A lysine on one strand of the Mop domain-containing protein from Helicobacter suis was the centrepiece of this binding site, with residues from both chains of an antibody Fv gathered around it. All the structures and binding outcomes described here came from prediction, and none was measured.

Target sequence: MFSARNQLEAKIVEIKEGVVNSLIVGELQSKEIIKAIITADSQKALELAVGKRVLYLFKASSIIIAKGEDQVKCPNAKDIWAS

Starting design: VH: QVQLQQSGAELVKPGASVKLSCKASGYTFTHYYMYWVKQRPGQGLEWIGEINSQSGRTNFNEKFKSKATLTVDKSSSTAYMQLSSLTSEDSAVYYCTRIGQPTYWGQGTLVTVSA VL: DIQMTQSPASLSVSVGETVTITCRASENIYNDLAWYQQKQGKSPQLLVYAADRLGDGVPSRFSGSGSGTQYSLKINSLQSEDFGSYYCQHHTNYSLTFGGGTKLEIK

Folding the sequences together gives this model.
């Protein structure tokens, strides 16, 4: 295993705390948004706060590749089902 | 609506201590650090320190490490700063601020140290 | 610690002129820079965050720019209500640094 996790540094811009889990919303330097769900206990143990920088780590196996734009993204799929 | 409401002005004698408060409303207090800033008359802004509102962990400007103590009360969404061994150099306006996007500032608390 | 050097320290200009205030960081701060305006007797107010994003309700005559170690705040067509002090600010996970400030005086 060449375990190099994918790592993206982001600034936390929002925390949505649930009873069991928390959603941690980060903003990349590119201004794109990345999200992670962690346990509420982990949120507290890591002392996460809005405005602080963190690393989002993920396995290569968790990545799904899609092609960019596709004009055939069924913009009229609703029409097919509505008939 | 986010508000940071600071305690009223203090007139104190040299050598005394004072405890300033900053009551937060309109947001989830434990999701943000609270920062404290000093401004002497006619001077710029100086960072004193910061506190994690959930854990109570602090980081300080080295200049203020022995001068200021930061605490929070999560149940009242209030941050506190205690200034000890006051001298005339401590006469200033003190702000609490929640730095982020957006950033909010308290109205400031004037501390005057006078013999 | 990262040091922020702000210039000029003061500036006297007329209404309608364009003003540029600069802030230099001692190392790359990756656009994590904000600008604040402080009017006499008031608390500071956010103008710009993330180097070039305007805060809510901030007039479009204000703009921020820069990257790396060099950042600027520009005020186009200065208005009489723009006088006061301006500060740049950077913070890390462990510290917060303000520039020394620029006092903007209107002729």
């Amino acid at each position: 295993m060449f375990s190099a996790r994918n790592q993206l540094e982001a600034k936390i811009v929002e925390i949505k705390e649930g009873v069991v889990n928390s959603l941690i919303v980060g903003e990349l330097q590119s201004k794109e948004i990345i999200k992670a769900i962690i346990t509420a206990d982990s949120q507290k143990a890591l002392e996460l706060a809005v405005g602080k920088r963190v690393l989002y780590l993920f396995k290569a196996s968790s990545i799904i590749i899609a092609k960019g734009e596709d004009q055939v993204k069924c913009p009229n799929a609703k029409d097919i089902w509505a008939s | 609506q986010v508000q940071l409401q600071q305690s009223g002005a203090e007139l104190v004698k040299p050598g005394a201590s004072v405890k300033l408060s900053c009551k937060a409303s309109g947001y989830t207090f434990t999701h943000y650090y609270m920062y404290w800033v000093k401004q002497r008359p006619g001077q710029g802004l100086e960072w004193i320190g910061e506190i994690n509102s959930q854990s109570g962990r602090t980081n300080f400007n080295e200049k203020f490490k022995s001068k200021a103590t930061l605490t929070v009360d999560k149940s009242s969404s209030t941050a506190y700063m205690q200034l000890s061994s006051l001298t005339s150099e401590d006469s200033a306006v003190y702000y609490c601020t929640r730095i982020g996007q957006p950033t909010y500032w308290g109205q400031g608390t004037l501390v005057t140290v006078s013999a | 610690d990262i040091q922020m050097t702000q210039s000029p320290a003061s500036l006297s200009v007329s209404v309608g002129e364009t003003v540029t205030i600069t802030c230099r960081a001692s190392e790359n701060i990756y656009n994590d820079l904000a600008w604040y305006q402080q009017k006499q007797g008031k608390s500071p107010q956010l103008l710009v965050y993330a180097a070039d994003r305007l805060g809510d309700g901030v007039p479009s005559r204000f703009s921020g720019s820069g990257s790396g170690t060099q950042y600027s705040l520009k005020i186009n067509s200065l208005q009489s209500e723009d006088f006061g002090s301006y500060y740049c600010q950077h913070h890390t996970n462990y510290s917060l640094t303000f520039g020394g400030g620029t006092k903007l005086e209107i002729k």

Numbering runs sequentially along each chain, without an antibody numbering scheme. Binder residues are labelled heavy or light, and all others belong to the target.

The central lysine, Lys52, formed a salt bridge with heavy Glu50 and a hydrogen bond with heavy Tyr35. The heavy chain also covered the stretch from Lys44 to Val50, while the light chain met a charged patch of Lys11, Glu27, Lys31 and Arg53.

## Trial 1

Heavy Ser55Arg + light Asp32Leu replaced a serine hydrogen-bonded to Glu47 and an aspartate salt-bridged to Lys11 and Arg53. According to the prediction, the pair made the binder far worse at holding the target than the starting design. No reliable binding arrangement emerged. Leucine cannot balance the target's positive charges, which made it the likelier cause.

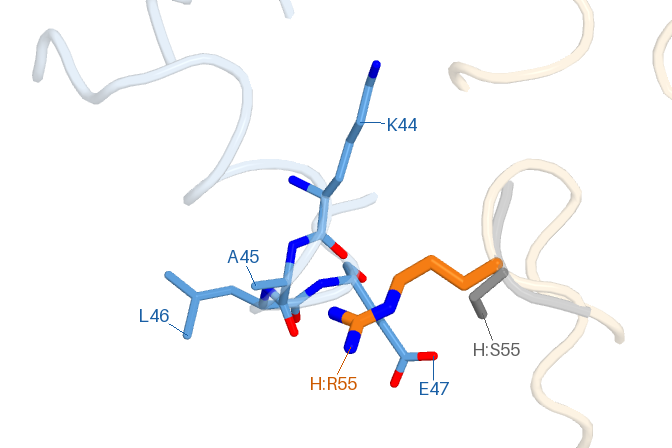
Heavy Ser55Arg, laid onto the earlier pose near Lys44 and Glu47, with the old side chain gray, the new one orange and target residues blue. Each close-up shows one of several predicted models, with close polar atoms joined by dashes; a bond that most other predictions lack is treated as absent in the text.

## Trial 2

Heavy Tyr33His + heavy Ser55His + light Asp52Gly altered contacts with Ala49 and Lys52, with Glu47, and with Lys31, respectively. Following these mutations, the target was expected to be bound far less well, and the binder's placement was uncertain. Glycine removed the carboxylate that had paired with Lys31, a plausible cost, though the histidines may have contributed.

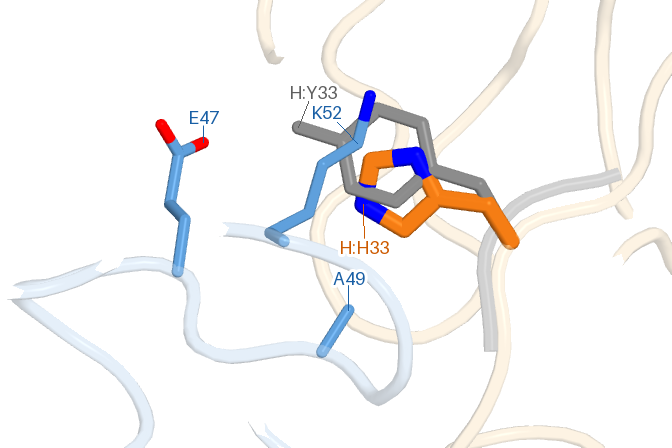
Heavy Tyr33His, laid onto the earlier pose beside Glu47, Ala49 and Lys52.

## Trial 3

Heavy Tyr32Leu + heavy Ser55Asp changed the ring resting against Val50 and the serine bonded to Glu47. The computed outcome was a much looser binder with no dependable docking. Aspartate may have repelled Glu47, and leucine may have covered Val50 less well than a flat ring.

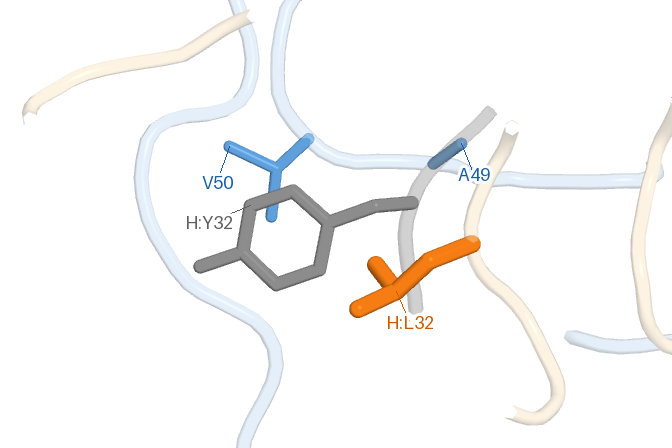
Heavy Tyr32Leu, laid onto the earlier pose beside Ala49 and Val50.

## Trial 4

Heavy Gln54Trp + light Asp32Leu + light Tyr94Asn replaced a glutamine bonded to the Lys44 backbone, the partner of Lys11 and Arg53, and a tyrosine grazing Lys52. The prediction was a far weaker hold, without a credible complex. As in trial 1, the loss of light Asp32 was a suspect, although the bulky tryptophan could also have interfered.

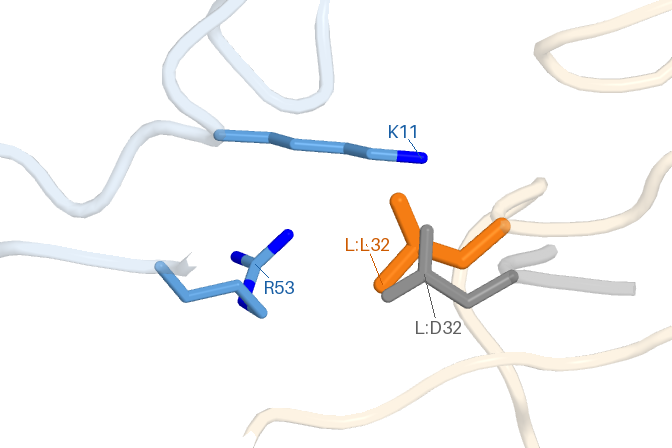
Light Asp32Leu beside Lys11 and Arg53.

## Trial 5

Light Tyr30Ser + light Asp32Gly shortened the side chains that met Gln29 and the Lys11 and Arg53 pair. Afterwards, the target was expected to be bound far more weakly, and no orientation was convincing. Glycine, like leucine, offered no negative charge, again suggesting that this basic patch needed an acidic partner.

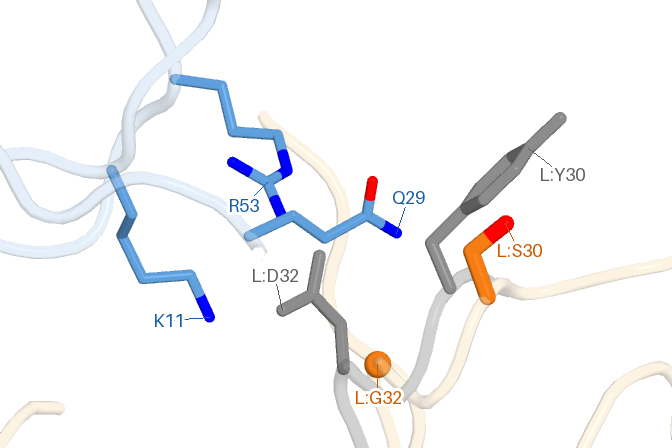
Light Tyr30Ser + light Asp32Gly, laid onto the earlier pose near Lys11, Gln29 and Arg53.

## Trial 6

Heavy Tyr33Asn + heavy Gln101Met replaced a ring lying against Ala49 and Lys52 and a glutamine that only brushed Lys11 and Glu27. The modelled binder was tighter than the starting design and became the best design so far. Heavy Asn33 kept only faint contact, while heavy Met101 settled against Val13. A flexible nonpolar side chain suits an exposed valine and may explain the gain, though neither mutation was tested alone.

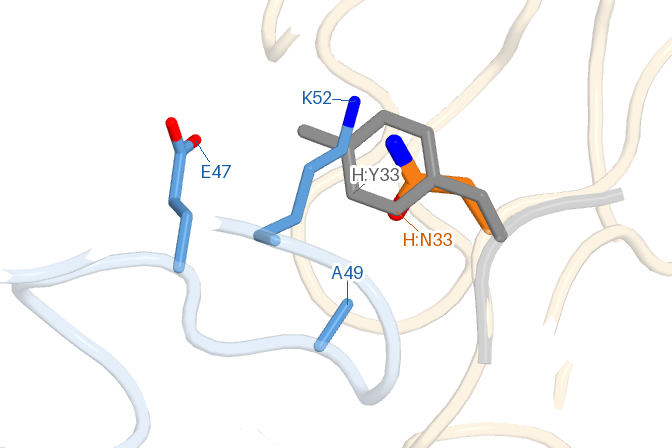
Heavy Tyr33Asn beside Glu47, Ala49 and Lys52.

## Trial 7

Heavy His31Phe + heavy Ser55Arg + light Asn93Asp changed a histidine that touched Ile15 and bonded to Glu17, the serine at Glu47, and an asparagine bonded to Lys52 and the Arg53 backbone. According to the prediction, the binder held far worse than the best design so far and could not be placed reliably. Phenylalanine cannot hydrogen-bond to Glu17, and aspartate lacks asparagine's side-chain donor, so either loss could have mattered.

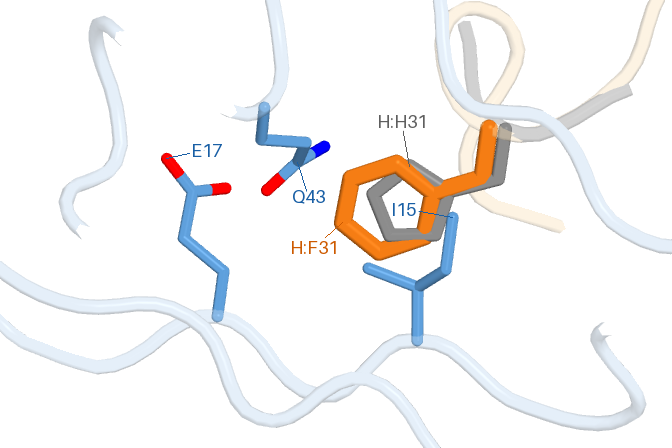
Heavy His31Phe beside Ile15, Glu17 and Gln43.

## Trial 8

Heavy Tyr32Arg + light His91Ser replaced the ring on Val50 and a histidine bonded to the Gly51 backbone. Following this pair, much poorer binding was expected, with no trustworthy arrangement. A charged arginine was probably a poor neighbour for the valine, though the serine's share was unknown.

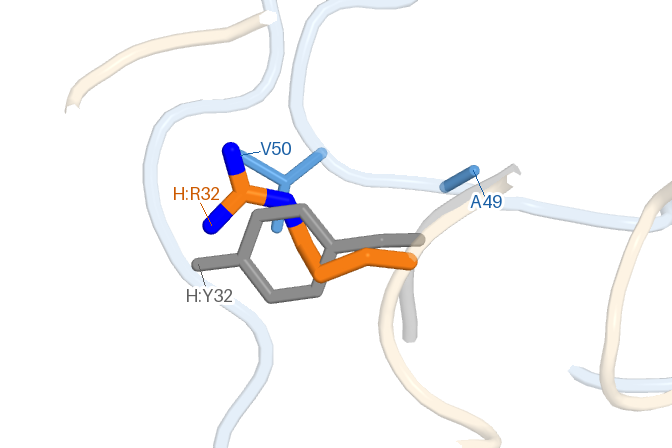
Heavy Tyr32Arg, laid onto the earlier pose beside Ala49 and Val50.

## Trial 9

Heavy Ser55Leu + heavy Ile99Val + light Thr92Leu changed the serine at Glu47 and residues that just reached Val50 and Lys52, respectively. The computed result was a far looser binder with an unresolved position. Leucine offered Glu47 no polar partner, but the other mutations might equally have disturbed their loops.

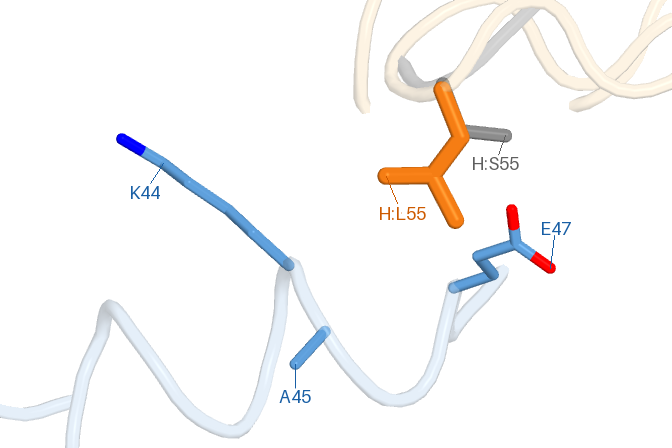
Heavy Ser55Leu, laid onto the earlier pose near Lys44, Ala45 and Glu47.

## Trial 10

Heavy Asn33His + heavy Gln54Val replaced an asparagine skimming Ala49 and Lys52 and a glutamine that by now simply leaned on Lys44. The prediction was a weaker hold than that of the best design so far. Heavy His33 lay against Lys52 and heavy His31 gained packing with Glu17, but heavy Val54 made no lasting contact and heavy Asn52 lost its bond to the Glu47 backbone. The short, branched valine may have loosened this loop's grip.

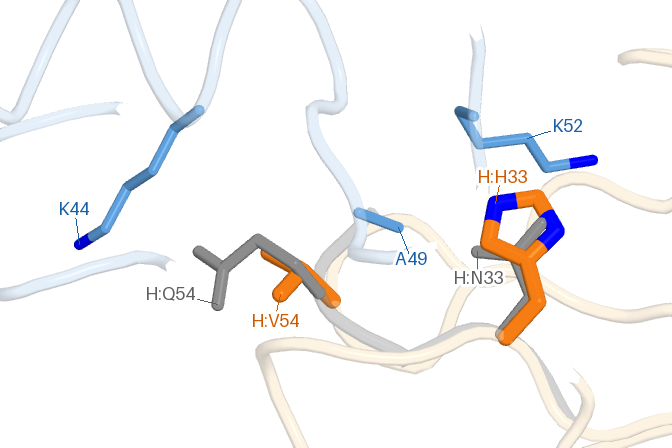
Heavy Asn33His + heavy Gln54Val near Lys44, Ala49 and Lys52.

## Trial 11

Heavy Tyr32Glu + heavy Met101Lys changed the residues covering Val50 and Val13. With these mutations, the target was expected to be bound far less well, and no dependable complex formed. Both put a charge against a valine, probably sacrificing nonpolar packing.

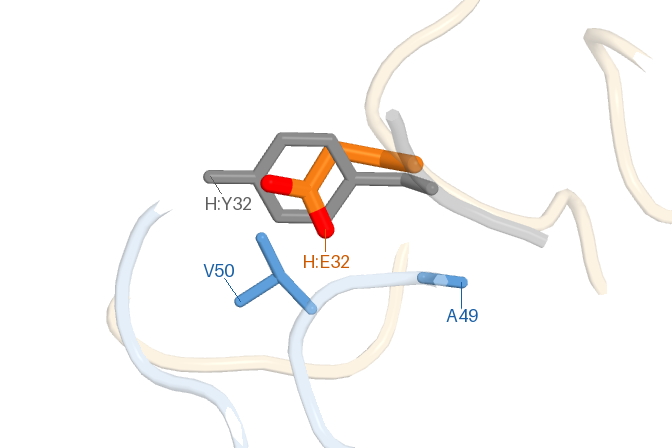
Heavy Tyr32Glu, laid onto the earlier pose beside Ala49 and Val50.

## Trial 12

Heavy Tyr32Arg + light Tyr94Phe replaced the ring on Val50 and trimmed a hydroxyl from a residue at the fringe of Lys52. The modelled binder was much looser and lacked a convincing orientation. Because the light-chain mutation was so mild, the loss of heavy Tyr32 was the likelier cause, consistent with trials 3, 8 and 11.

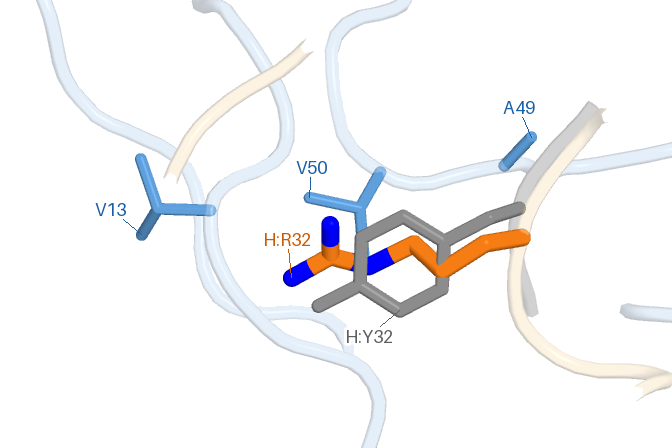
Heavy Tyr32Arg, laid onto the earlier pose near Val13, Ala49 and Val50.

## Trial 13

Heavy Ser55Arg + light Tyr30Phe changed the serine bonded to Glu47 and a tyrosine that now only grazed Gln29. According to the prediction, the pair improved the hold, and this became the best design so far. Heavy Arg55 and heavy Asn52 both packed against Glu47, and light Phe30 sat against Gln29. Closer packing at either site may have helped. The arginine also suited its acidic neighbour, suggesting that the accompanying mutations had caused the losses in trials 1 and 7.

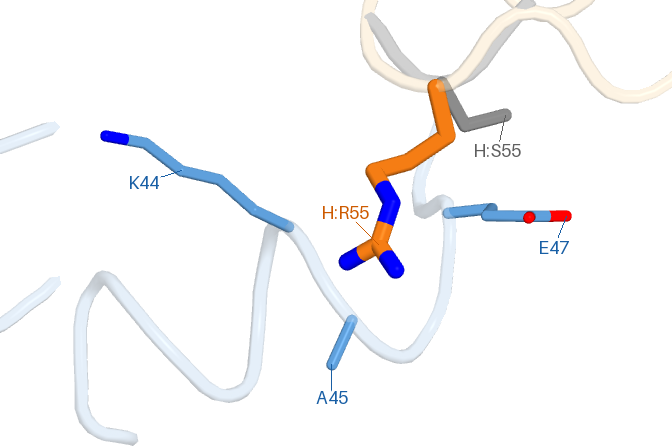
Heavy Ser55Arg near Lys44, Ala45 and Glu47.

## Trial 14

Heavy Arg57Thr + light Asn93Asp replaced an arginine lying along Glu47 and the asparagine that bonded to and rested on Lys52 and Arg53. Following these mutations, far weaker binding was expected, with no reliable placement. Threonine lacked the reach and charge to complement Glu47. Aspartate, also present in trial 7, may have lost the bond to the Arg53 backbone, despite its apparently favorable charge.

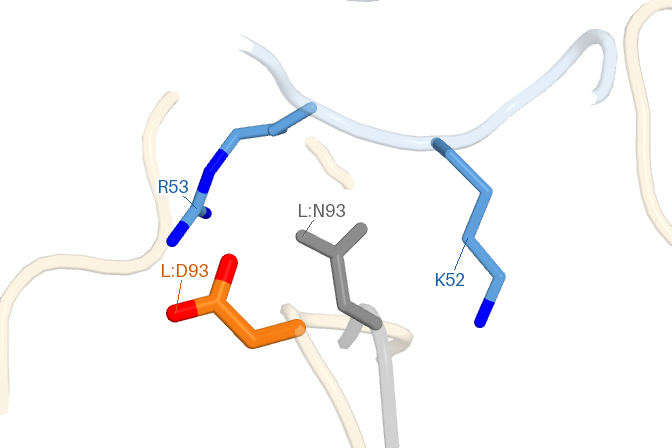
Light Asn93Asp beside Lys52 and Arg53.

## Trial 15

Heavy Tyr35Arg + light Asp52Ser changed the hydrogen-bond partner of Lys52 and the salt-bridge partner of Lys31. The computed outcome was a far looser binder without a credible docking. Arginine probably repelled the central lysine, while serine left Lys31 without its countercharge.

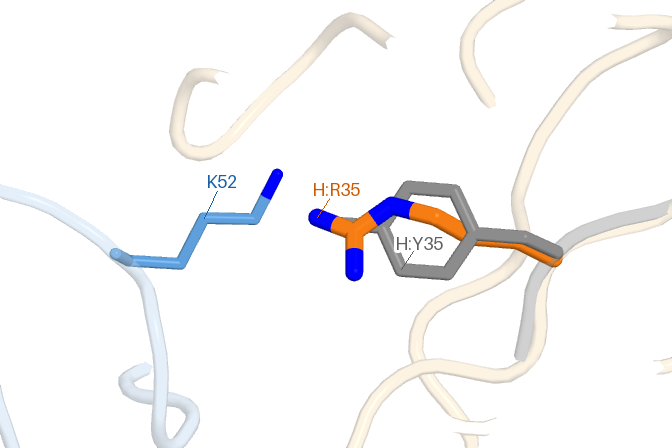
Heavy Tyr35Arg, laid onto the earlier pose beside Lys52.

## Trial 16

Heavy Gly100Ala + heavy Pro102Arg + light His91Glu replaced a glycine just reaching Val50, a proline with no lasting target contact, and the histidine bonded to the Gly51 backbone. The prediction was a stronger hold, making this the best design so far. Heavy Ala100 packed against Val50, so its added methyl may have filled a small gap. Neither heavy Arg102 nor light Glu91 touched the target consistently, leaving their contributions unexplained.

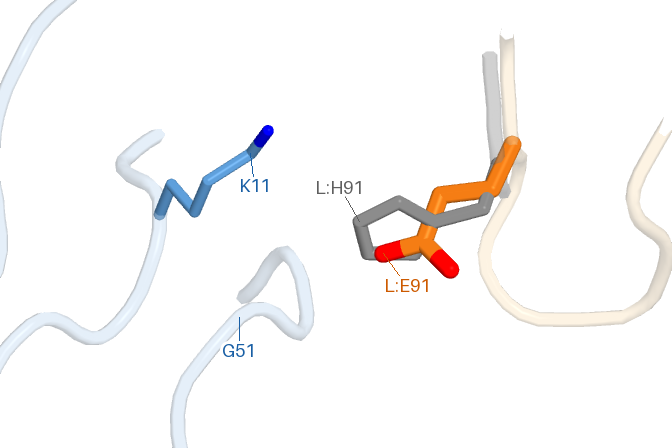
Light His91Glu near Lys11 and Gly51.

## Trial 17

Heavy Ala100Leu + light Asn93Glu enlarged the alanine on Val50 and the asparagine bonded to Lys52 and Arg53. Afterwards, the target was expected to be bound less well than by the best design so far. Heavy Leu100 met Gly51 instead, heavy Met101 gained contact with Val50 and Gly51, and light Glu91 formed a salt bridge with Lys11. However, light Glu93 kept only the backbone bond to Lys52, and light Phe30 left Gln29. The larger residues apparently shifted the fit, costing more than the new contacts returned.

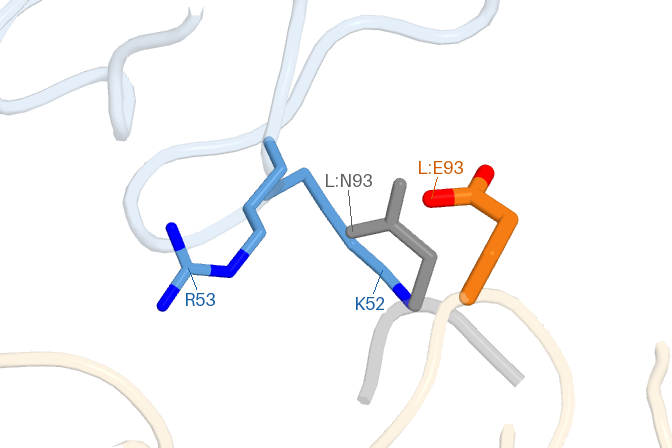
Light Asn93Glu beside Lys52 and Arg53.

## Trial 18

Light Phe30Glu + light Arg53Tyr replaced the ring on Gln29 and an arginine that was salt-bridged to Glu27 but lay against the like-charged Lys31. The modelled binder was looser than the best design so far. Light Glu30 still touched Gln29 and paired with the target's Arg53, but came close to Glu9. Light Tyr53 kept the Lys31 contact and gave up the Glu27 bridge. Each mutation thus traded an electrostatic benefit against a cost, and the costs apparently prevailed.

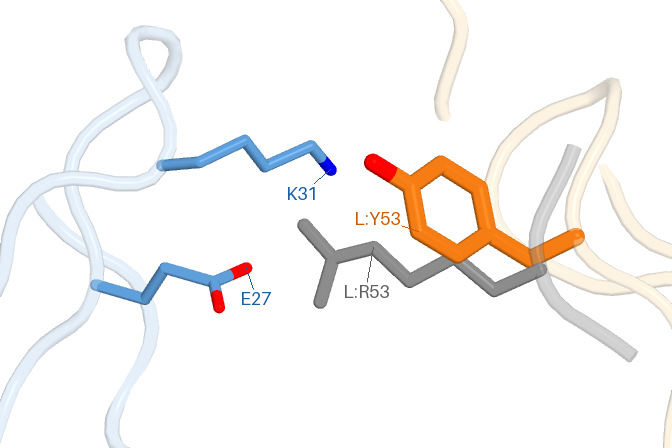
Light Arg53Tyr beside Glu27 and Lys31.

## What the target wants

The best design overall came from trial 16. It carried heavy Tyr33Asn + Ser55Arg + Gly100Ala + Gln101Met + Pro102Arg and light Tyr30Phe + His91Glu. It was predicted to bind far better than the starting design, with moderate confidence in the interface.

Final design: VH: QVQLQQSGAELVKPGASVKLSCKASGYTFTHYNMYWVKQRPGQGLEWIGEINSQRGRTNFNEKFKSKATLTVDKSSSTAYMQLSSLTSEDSAVYYCTRIAMRTYWGQGTLVTVSA VL: DIQMTQSPASLSVSVGETVTITCRASENIFNDLAWYQQKQGKSPQLLVYAADRLGDGVPSRFSGSGSGTQYSLKINSLQSEDFGSYYCQHETNYSLTFGGGTKLEIK

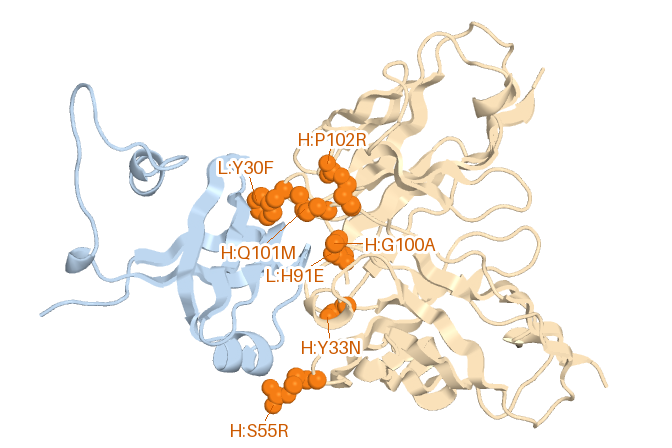
The final complex, with the target pale blue, the binder pale orange and side chains that differ from the start as orange spheres.

Since every trial combined mutations, preferences at single positions remained inferences. The predictions favored keeping partners for the target's charges: heavy Glu50 and heavy Tyr35 at Lys52, light Asp32 at Lys11 and Arg53, light Asp52 at Lys31, and light Arg53 at Glu27. Around Glu47 and Lys44, they favored long polar or basic side chains in heavy Gln54, Arg55 and Arg57. Hydrogen bonds from heavy His31 to Glu17, and from heavy Asn52 and light Asn93 to the target backbone, completed the polar network.

On the uncharged surfaces, the predictions favored aromatic heavy Tyr32 and small heavy Ala100 against Val50, flexible heavy Met101 against Val13, and light Phe30 against Gln29. They disfavored designs that placed charges against the valines, stripped acidic partners from the basic residues, put bulk at heavy position 100, or replaced light Asn93 with an acid.